Substitutions in a minibinder for ZapA

The surface covered by this binder combines a stretch of beta strand with the faces of helices on ZapA, a cell division protein from Secundilactobacillus. The binder has 63 residues, arranged as two helices joined by a loop. All structures and binding effects here are computed predictions, not experimental findings.

Target sequence: MDNTKKKPQPARRRFKAVIDGQSYTIVGNQTEAHMRAVTELMNQQLAQLKKLAPDMSKEEASILLAFNAISDQLEKTEAYDQLKKQDQDDEAK

Starting binder sequence: SYEELEAIAAGLLEAIFEVSSMIDEELAKGGPDLDRIKELLDQLWQLNVAFVIVIIMMMKENN

Co-folded model of the target and the binder:
Amino acid sequence: MDNTKKKPQPARRRFKAVIDGQSYTIVGNQTEAHMRAVTELMNQQLAQLKKLAPDMSKEEASILLAFNAISDQLEKTEAYDQLKKQDQDDEAK
Amino acid sequence: SYEELEAIAAGLLEAIFEVSSMIDEELAKGGPDLDRIKELLDQLWQLNVAFVIVIIMMMKENN
Repeated sequence: MDNTKKKPQPARRRFKAVIDGQSYTIVGNQTEAHMRAVTELMNQQLAQLKKLAPDMSKEEASILLAFNAISDQLEKTEAYDQLKKQDQDDEAK
Repeated sequence: SYEELEAIAAGLLEAIFEVSSMIDEELAKGGPDLDRIKELLDQLWQLNVAFVIVIIMMMKENN
């Protein structure tokens, strides 16, 4: 909801990422090496999907990537809840 | 256009991976900053919602 109001931190890097054969310019505050590793992981996931379903459309592949991203967020939310509960218990001591 | 939506989707996915990595880094610390993790989780959710919306728009544009 707030993505249009937040001014990005001054862009430290413009990184050219080739994803599924197409070039994109990504702006971020991570190192070039980090952004390259992320891009490679994304391309590995796309290559795996193409092996399993060679006729898969780009939209279908994107839905599966979104499913994985949401699943990942749920796992991280659980880890946060565990840390938050542990921290609350420690304060009560 | 579809090409514009595709570029937006790619950028959102890169941002999702970036924020996810930042959460992992914080979770691995001996004294993780809970407020920062919460802020990053909120950002990650907004990115996931935007990503799904753009995918739906791409599907509609392709029809």

Each candidate is made from, and compared with, the best design so far, called the template. Substitutions are always in the binder.

The first candidate carries p.Glu14Met and p.Glu18Ile in helix 1. Glu14 lies against target Ile19, Ile26 and Met42 and hydrogen bonds to Thr39, while Glu18 meets target Gln30. Does it retain, exceed or fall short of the starting design's binding?

Prediction: It exceeds it and becomes the template. Met14 keeps the packing without the hydrogen bond, and Ile18 adds target Met35 and Val38. This largely nonpolar patch probably suits greasy side chains better than carboxylates, which are costly to remove from water.

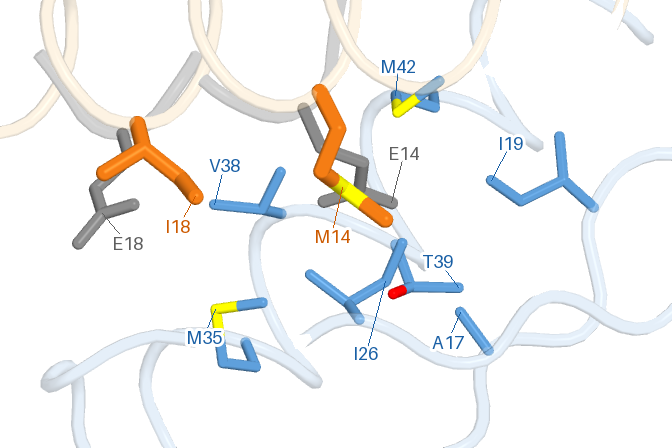
Substitutions p.Glu14Met and p.Glu18Ile near target Ile26, Met35 and Val38, with old side chains gray, new ones orange and target residues blue. Dashes in these pictures mark polar contacts in a single prediction; the text counts only contacts that most of the models share.

Binder Ala10 rests on target Tyr24, and Met14 on target Ile19, Ile26 and Met42. Is p.Ala10Val with p.Met14Phe an upgrade for binding?

Prediction: Yes, an upgrade, and both are kept. Val10 stays on target Tyr24, while Phe14 adds target Ala17, Met35, Val38 and Thr39. The ring seems to fill a pocket between strand and helix, though valine may share the credit.

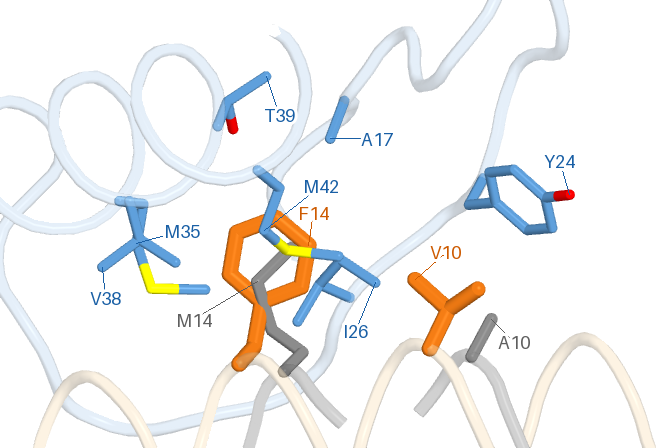
Substitutions p.Met14Phe and p.Ala10Val with target Tyr24, Ile26, Met35 and Met42.

Binder Phe17 covers target Val38, Leu41, Met42 and Gln45. In helix 2, Asn48 meets target Ala69 and Ile70 and hydrogen bonds to Gln73, while Met58 grazes target Glu59. Will ZapA be bound less tightly after p.Phe17Asp, p.Asn48Gln and p.Met58His?

Prediction: Yes, far less tightly, so the template stands. No reliable bound arrangement emerges. A charge facing nonpolar residues at position 17 is a plausible cause, but the substitutions cannot be separated.

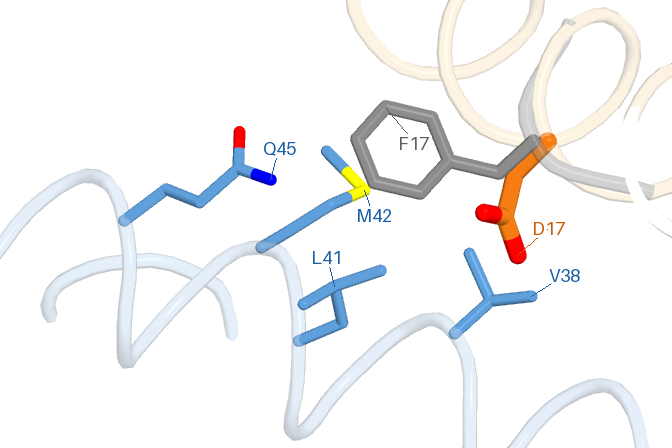
Substitution p.Phe17Asp, overlaid on the template's pose, with target Val38, Leu41, Met42 and Gln45.

Late in binder helix 2, Ile55 sits against target Ser62, and Met58 just reaches target Glu59. Is p.Ile55Asn with p.Met58Asp a good or bad idea for binding?

Prediction: A bad idea; binding drops and neither is kept. Asn55 still meets target Ser62, Asp58 has no lasting partner, and binder Tyr2 loses its packing against target Glu59. Repulsion from that glutamate, or a less stable helix, could be responsible.

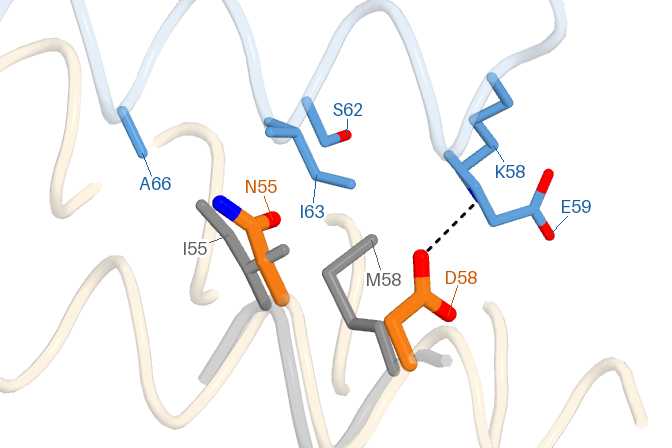
Substitutions p.Ile55Asn and p.Met58Asp with target Glu59, Ser62 and Ile63.

Binder Tyr2 hydrogen bonds to target Glu59, and Leu13 touches target Met42. Binder Leu41 lies among target Lys76, Thr77 and Tyr80, with a backbone hydrogen bond to Gln73. Do p.Tyr2Phe, p.Leu13Met and p.Leu41Gln together lose or gain affinity?

Prediction: They lose a great deal and are discarded. The binder cannot be placed with confidence, so new contacts are unknown. Removing the tyrosine hydroxyl and making a packed leucine polar may both contribute.

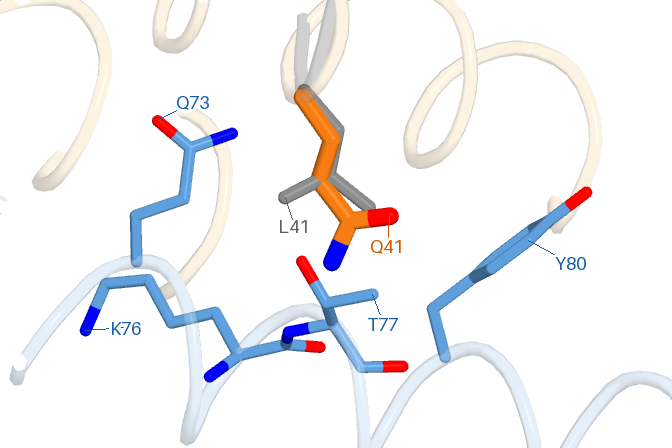
Substitution p.Leu41Gln, overlaid on the template's pose, with target Gln73, Lys76, Thr77 and Tyr80.

In binder helix 2, Lys38 leans on target Tyr80 and Leu44 on target Gln73. Does a candidate with p.Lys38Leu and p.Leu44Pro match, exceed or fall short of the template's binding?

Prediction: It falls far short, with no dependable complex, and is set aside. Proline lacks the amide hydrogen a helix needs and probably disrupts helix 2, although the leucine's effect is not isolated.

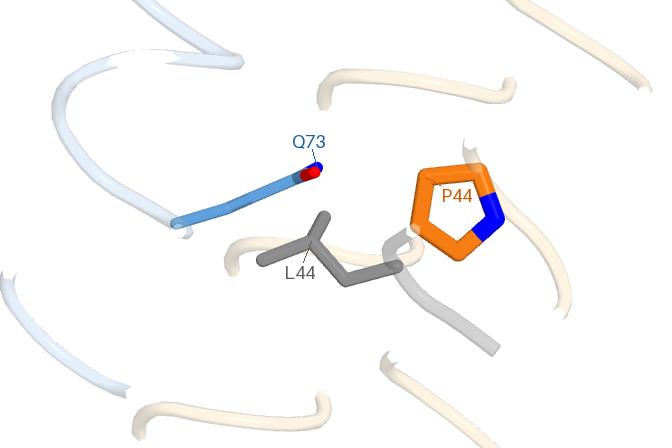
Substitution p.Leu44Pro with target Gln73.

Binder Glu6 hydrogen bonds to target Tyr24 and forms a salt bridge with Lys58. Binder Trp45 meets target Gln73, with a backbone hydrogen bond, and Met59 touches target Glu59 and Ile63. Are p.Glu6Asp, p.Trp45Arg and p.Met59Ile an upgrade?

Prediction: Yes, and all three carry forward. Asp6 preserves its interactions, Arg45 keeps only the packing on target Gln73, and Ile59 touches only target Glu59. Binder Asn48 gains a hydrogen bond to the backbone of target Ala69, while binder Leu41 loses its bond to target Gln73. These contacts do not clearly explain the gain.

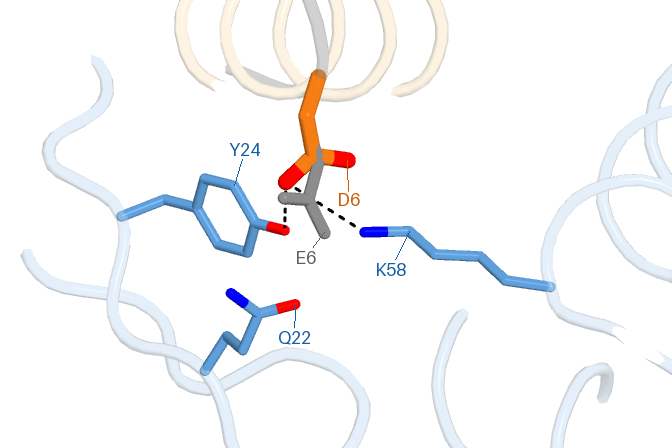
Substitution p.Glu6Asp with target Gln22, Tyr24 and Lys58.

Binder Ala7 brushes target Tyr24, Ser20 hydrogen bonds to target Asp72 and Lys76, and Lys38 rests on target Tyr80. Will ZapA be held less tightly after p.Ala7Gln, p.Ser20Ala and p.Lys38Glu?

Prediction: No, more tightly, making this the template. Gln7 lies along target Tyr24 and Thr25 and hydrogen bonds to the latter's backbone, while Glu38 stays on target Tyr80. The new hold on the strand may outweigh losing the serine's hydrogen bonds and binder Phe51's contact with target Leu65.

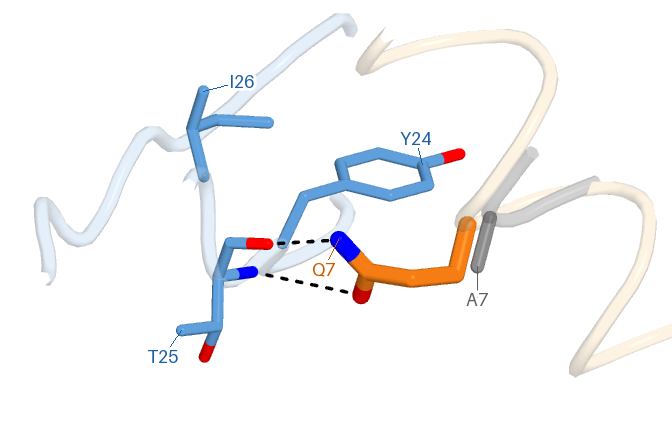
Substitution p.Ala7Gln with target Tyr24, Thr25 and Ile26.

Binder Phe14 occupies the target pocket of Ala17, Ile19, Ile26, Met35, Val38, Thr39 and Met42, while Glu38 meets target Tyr80. Is p.Phe14Glu with p.Glu38Lys a good or bad idea?

Prediction: A bad one; binding drops and the template is unchanged. Glu14 retains only target Ile26 and Met35, and Lys38 still meets target Tyr80. A charge in an underfilled nonpolar pocket is the likely cost, despite contacts gained elsewhere.

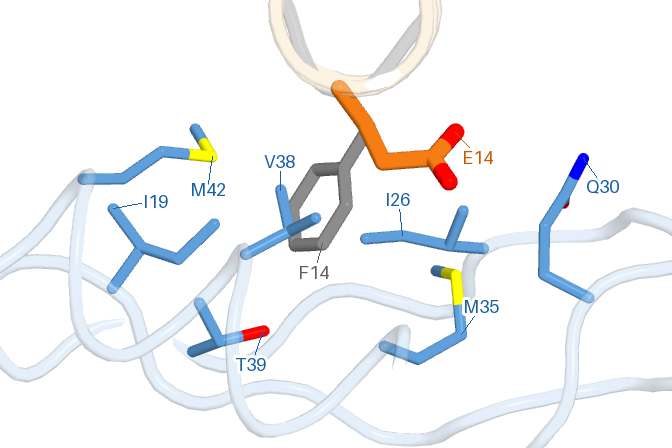
Substitution p.Phe14Glu with target Ile19, Ile26, Met35 and Met42.

Pro32, in the binder's loop, rests against target Leu83, far from the pocket holding Phe14. Does pairing p.Phe14Met with p.Pro32Val lose or gain affinity?

Prediction: It loses affinity and is not kept. Met14 misses target Ala17, Ile19 and Thr39, and Val32 hardly reaches target Leu83. Thinner packing at either site could account for this.

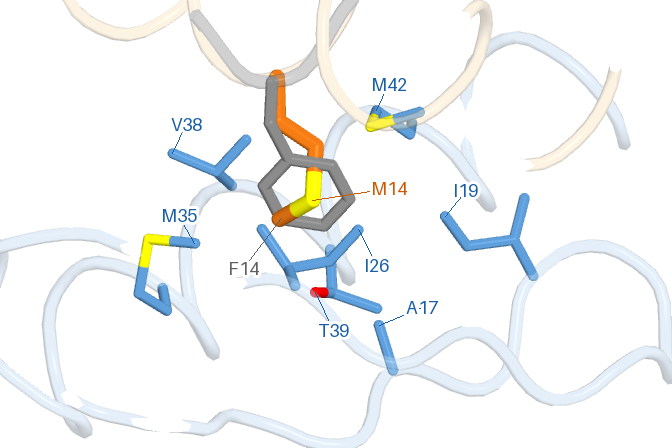
Substitution p.Phe14Met with target Ala17, Ile19, Ile26 and Thr39.

Binder Leu13 touches target Met42, which also lines the pocket around Phe14. With p.Leu13Phe and p.Phe14Met, does binding equal, exceed or fall short of the template's?

Prediction: It falls far short, and the template stays. Phe13 adds target Leu65, but Met14 loses target Ala17 and Ile19, and binder Phe17 leaves target Met42. Neighboring rings at 13 and 17 may crowd each other, compounding the poorer pocket fit.

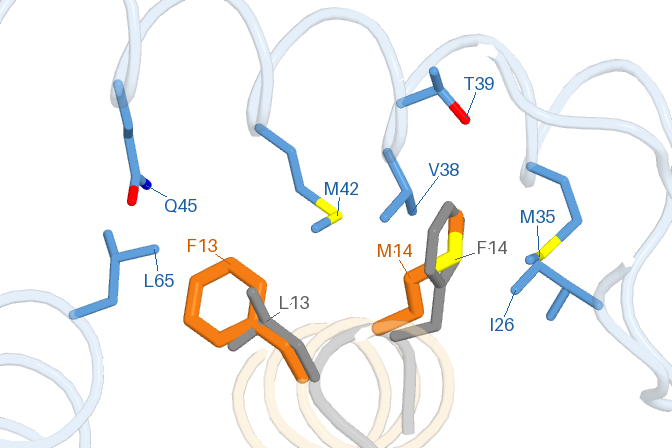
Substitutions p.Phe14Met and p.Leu13Phe with target Ile26, Met42 and Leu65.

In binder helix 2, Ile37 and Glu38 both touch target Tyr80, and Ile59 meets target Glu59. Are p.Ile37Trp, p.Glu38Trp and p.Ile59Leu an upgrade?

Prediction: No, a downgrade, and none is kept. Each retains its partner, and Trp37 adds target Ala79 and Leu83, but binder Leu27 loses its contact with that alanine. The added bulk may displace existing packing.

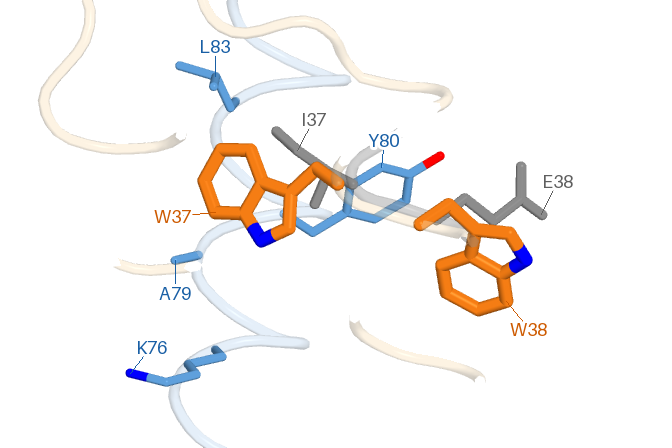
Substitutions p.Ile37Trp and p.Glu38Trp with target Ala79, Tyr80 and Leu83.

Binder Phe14 fills its pocket, while Phe51 and Ile55 lie on target Ala66 and Ser62, respectively. Will ZapA be bound less tightly after p.Phe14Trp, p.Phe51Ser and p.Ile55Asn?

Prediction: Yes, much less tightly, so all are dropped. Trp14 contacts only target Ile26, Met35 and Val38, Ser51 scarcely reaches target Ala66, and Asn55 meets target Ser62 and Ile63. Tryptophan may be too large to seat well, while helix 2 gives up nonpolar surface.

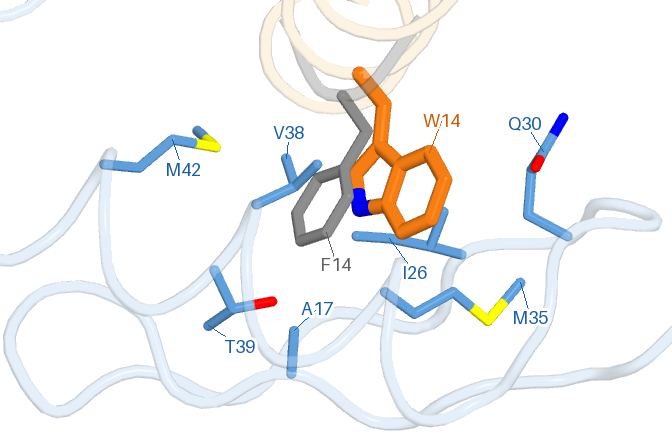
Substitution p.Phe14Trp with target Ile26, Met35 and Val38.

Binder Glu38 sits against target Tyr80, and Asn62, near the chain's end, skims target Glu59. Is p.Glu38Arg with p.Asn62Ser a good or bad idea?

Prediction: Neither; binding holds about steady and the template remains. Both contacts persist. Glutamate, lysine and arginine all touch target Tyr80, suggesting that charge matters little at binder position 38.

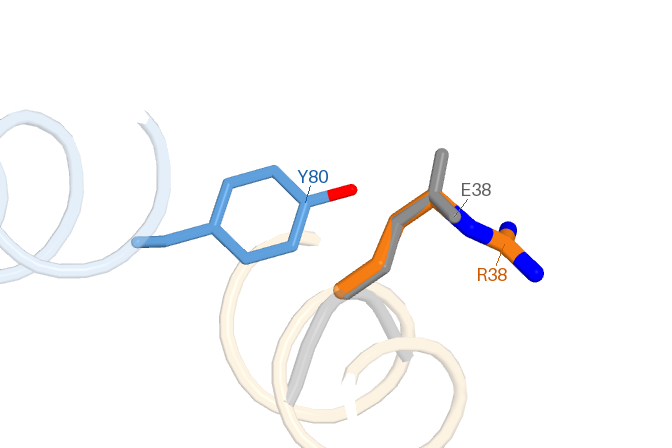
Substitution p.Glu38Arg with target Tyr80.

In helix 1, binder Leu13 touches target Met42, and Phe17 now meets target Val38 and Met42. Does p.Leu13Tyr with p.Phe17Leu lose or gain affinity?

Prediction: It gains affinity and becomes the template. Tyr13 spans target Met42, Gln45 and Leu65 and hydrogen bonds to the glutamine. Leu17 meets target Val38 and Leu41, and binder Phe51 regains target Leu65. The smaller leucine plausibly makes room for a ring at 13, though neither substitution is tested alone.

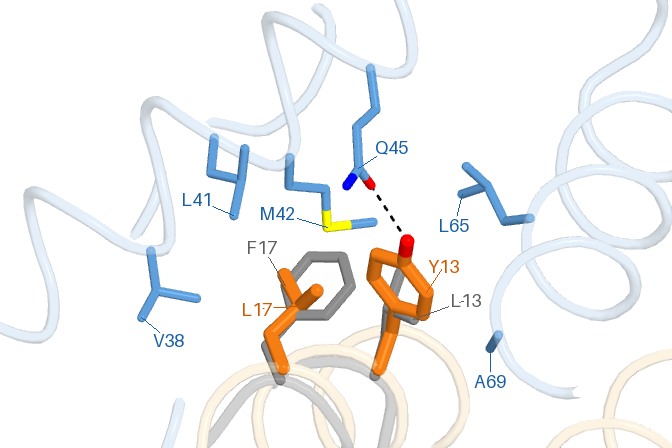
Substitutions p.Phe17Leu and p.Leu13Tyr with target Val38, Met42, Gln45 and Leu65.

Binder Tyr13 engages target Met42, Gln45 and Leu65, beside Phe14 in its pocket. Does a candidate with p.Tyr13Leu and p.Phe14Gln retain, exceed or fall short of the template's binding?

Prediction: It falls far short and is discarded. Leu13 keeps only target Met42, and Gln14 only target Ile26, Met35 and Val38. Binder Tyr2 and Phe51 also lose packing. Removing both rings probably hollows out the nonpolar core of the interface.

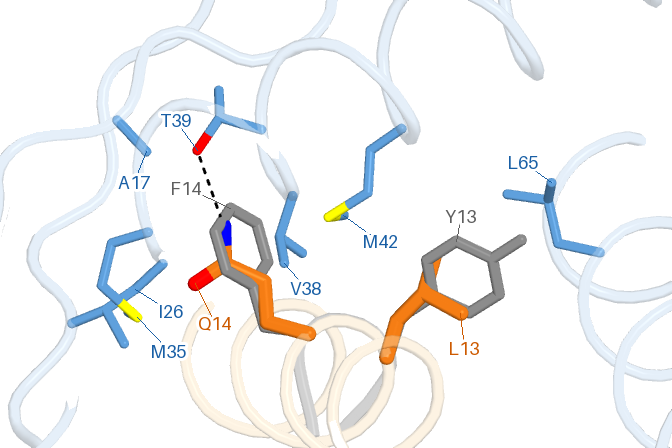
Substitutions p.Phe14Gln and p.Tyr13Leu with target Ile26, Met35, Met42 and Leu65.

The best design overall is the template that gains p.Leu13Tyr and p.Phe17Leu. Relative to the start, it also carries p.Glu6Asp, p.Ala7Gln, p.Ala10Val, p.Glu14Phe, p.Glu18Ile, p.Ser20Ala, p.Lys38Glu, p.Trp45Arg and p.Met59Ile. It is predicted to bind far better than the start, through a confidently modelled interface.

Final binder sequence: SYEELDQIAVGLYFAILIVASMIDEELAKGGPDLDRIEELLDQLRQLNVAFVIVIIMMIKENN

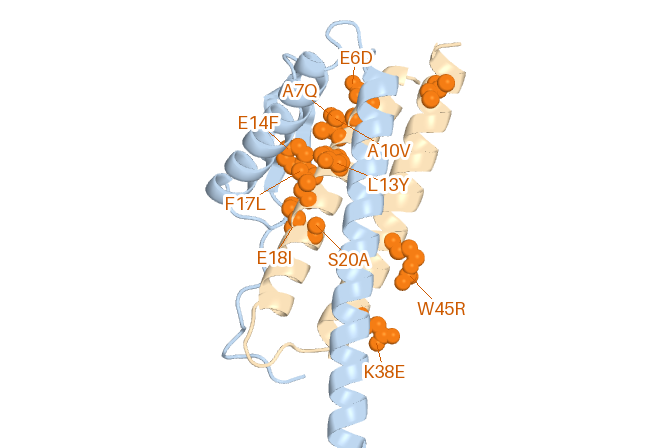
The whole final complex, with the target pale blue, the binder pale orange and side chains that differ from the start as orange spheres.

On helix 1, the predictions favor phenylalanine at 14 for the target's nonpolar pocket; every candidate that replaces it fares worse, though always alongside other substitutions. Around it they favor tyrosine at 13 paired with leucine at 17, and nonpolar side chains at 10 and 18. Polar groups suit sites with a partner: binder Tyr2, Asp6, Gln7 and Asp24 pair with target Glu59, Lys58, the Thr25 backbone and Lys76, respectively.

On helix 2, the favored designs keep nonpolar Leu34, Ile37 and Leu41 around target Tyr80, Asn48 bonded to target Gln73, and Phe51 and Ile55 along the target helix from Ser62 to Ala66. Position 38 appears to accept either charge. The predictions argue against charged or polar side chains at 14, 17, 41, 51 and 55, tryptophan at 14 or at 37 and 38 together, and proline within helix 2.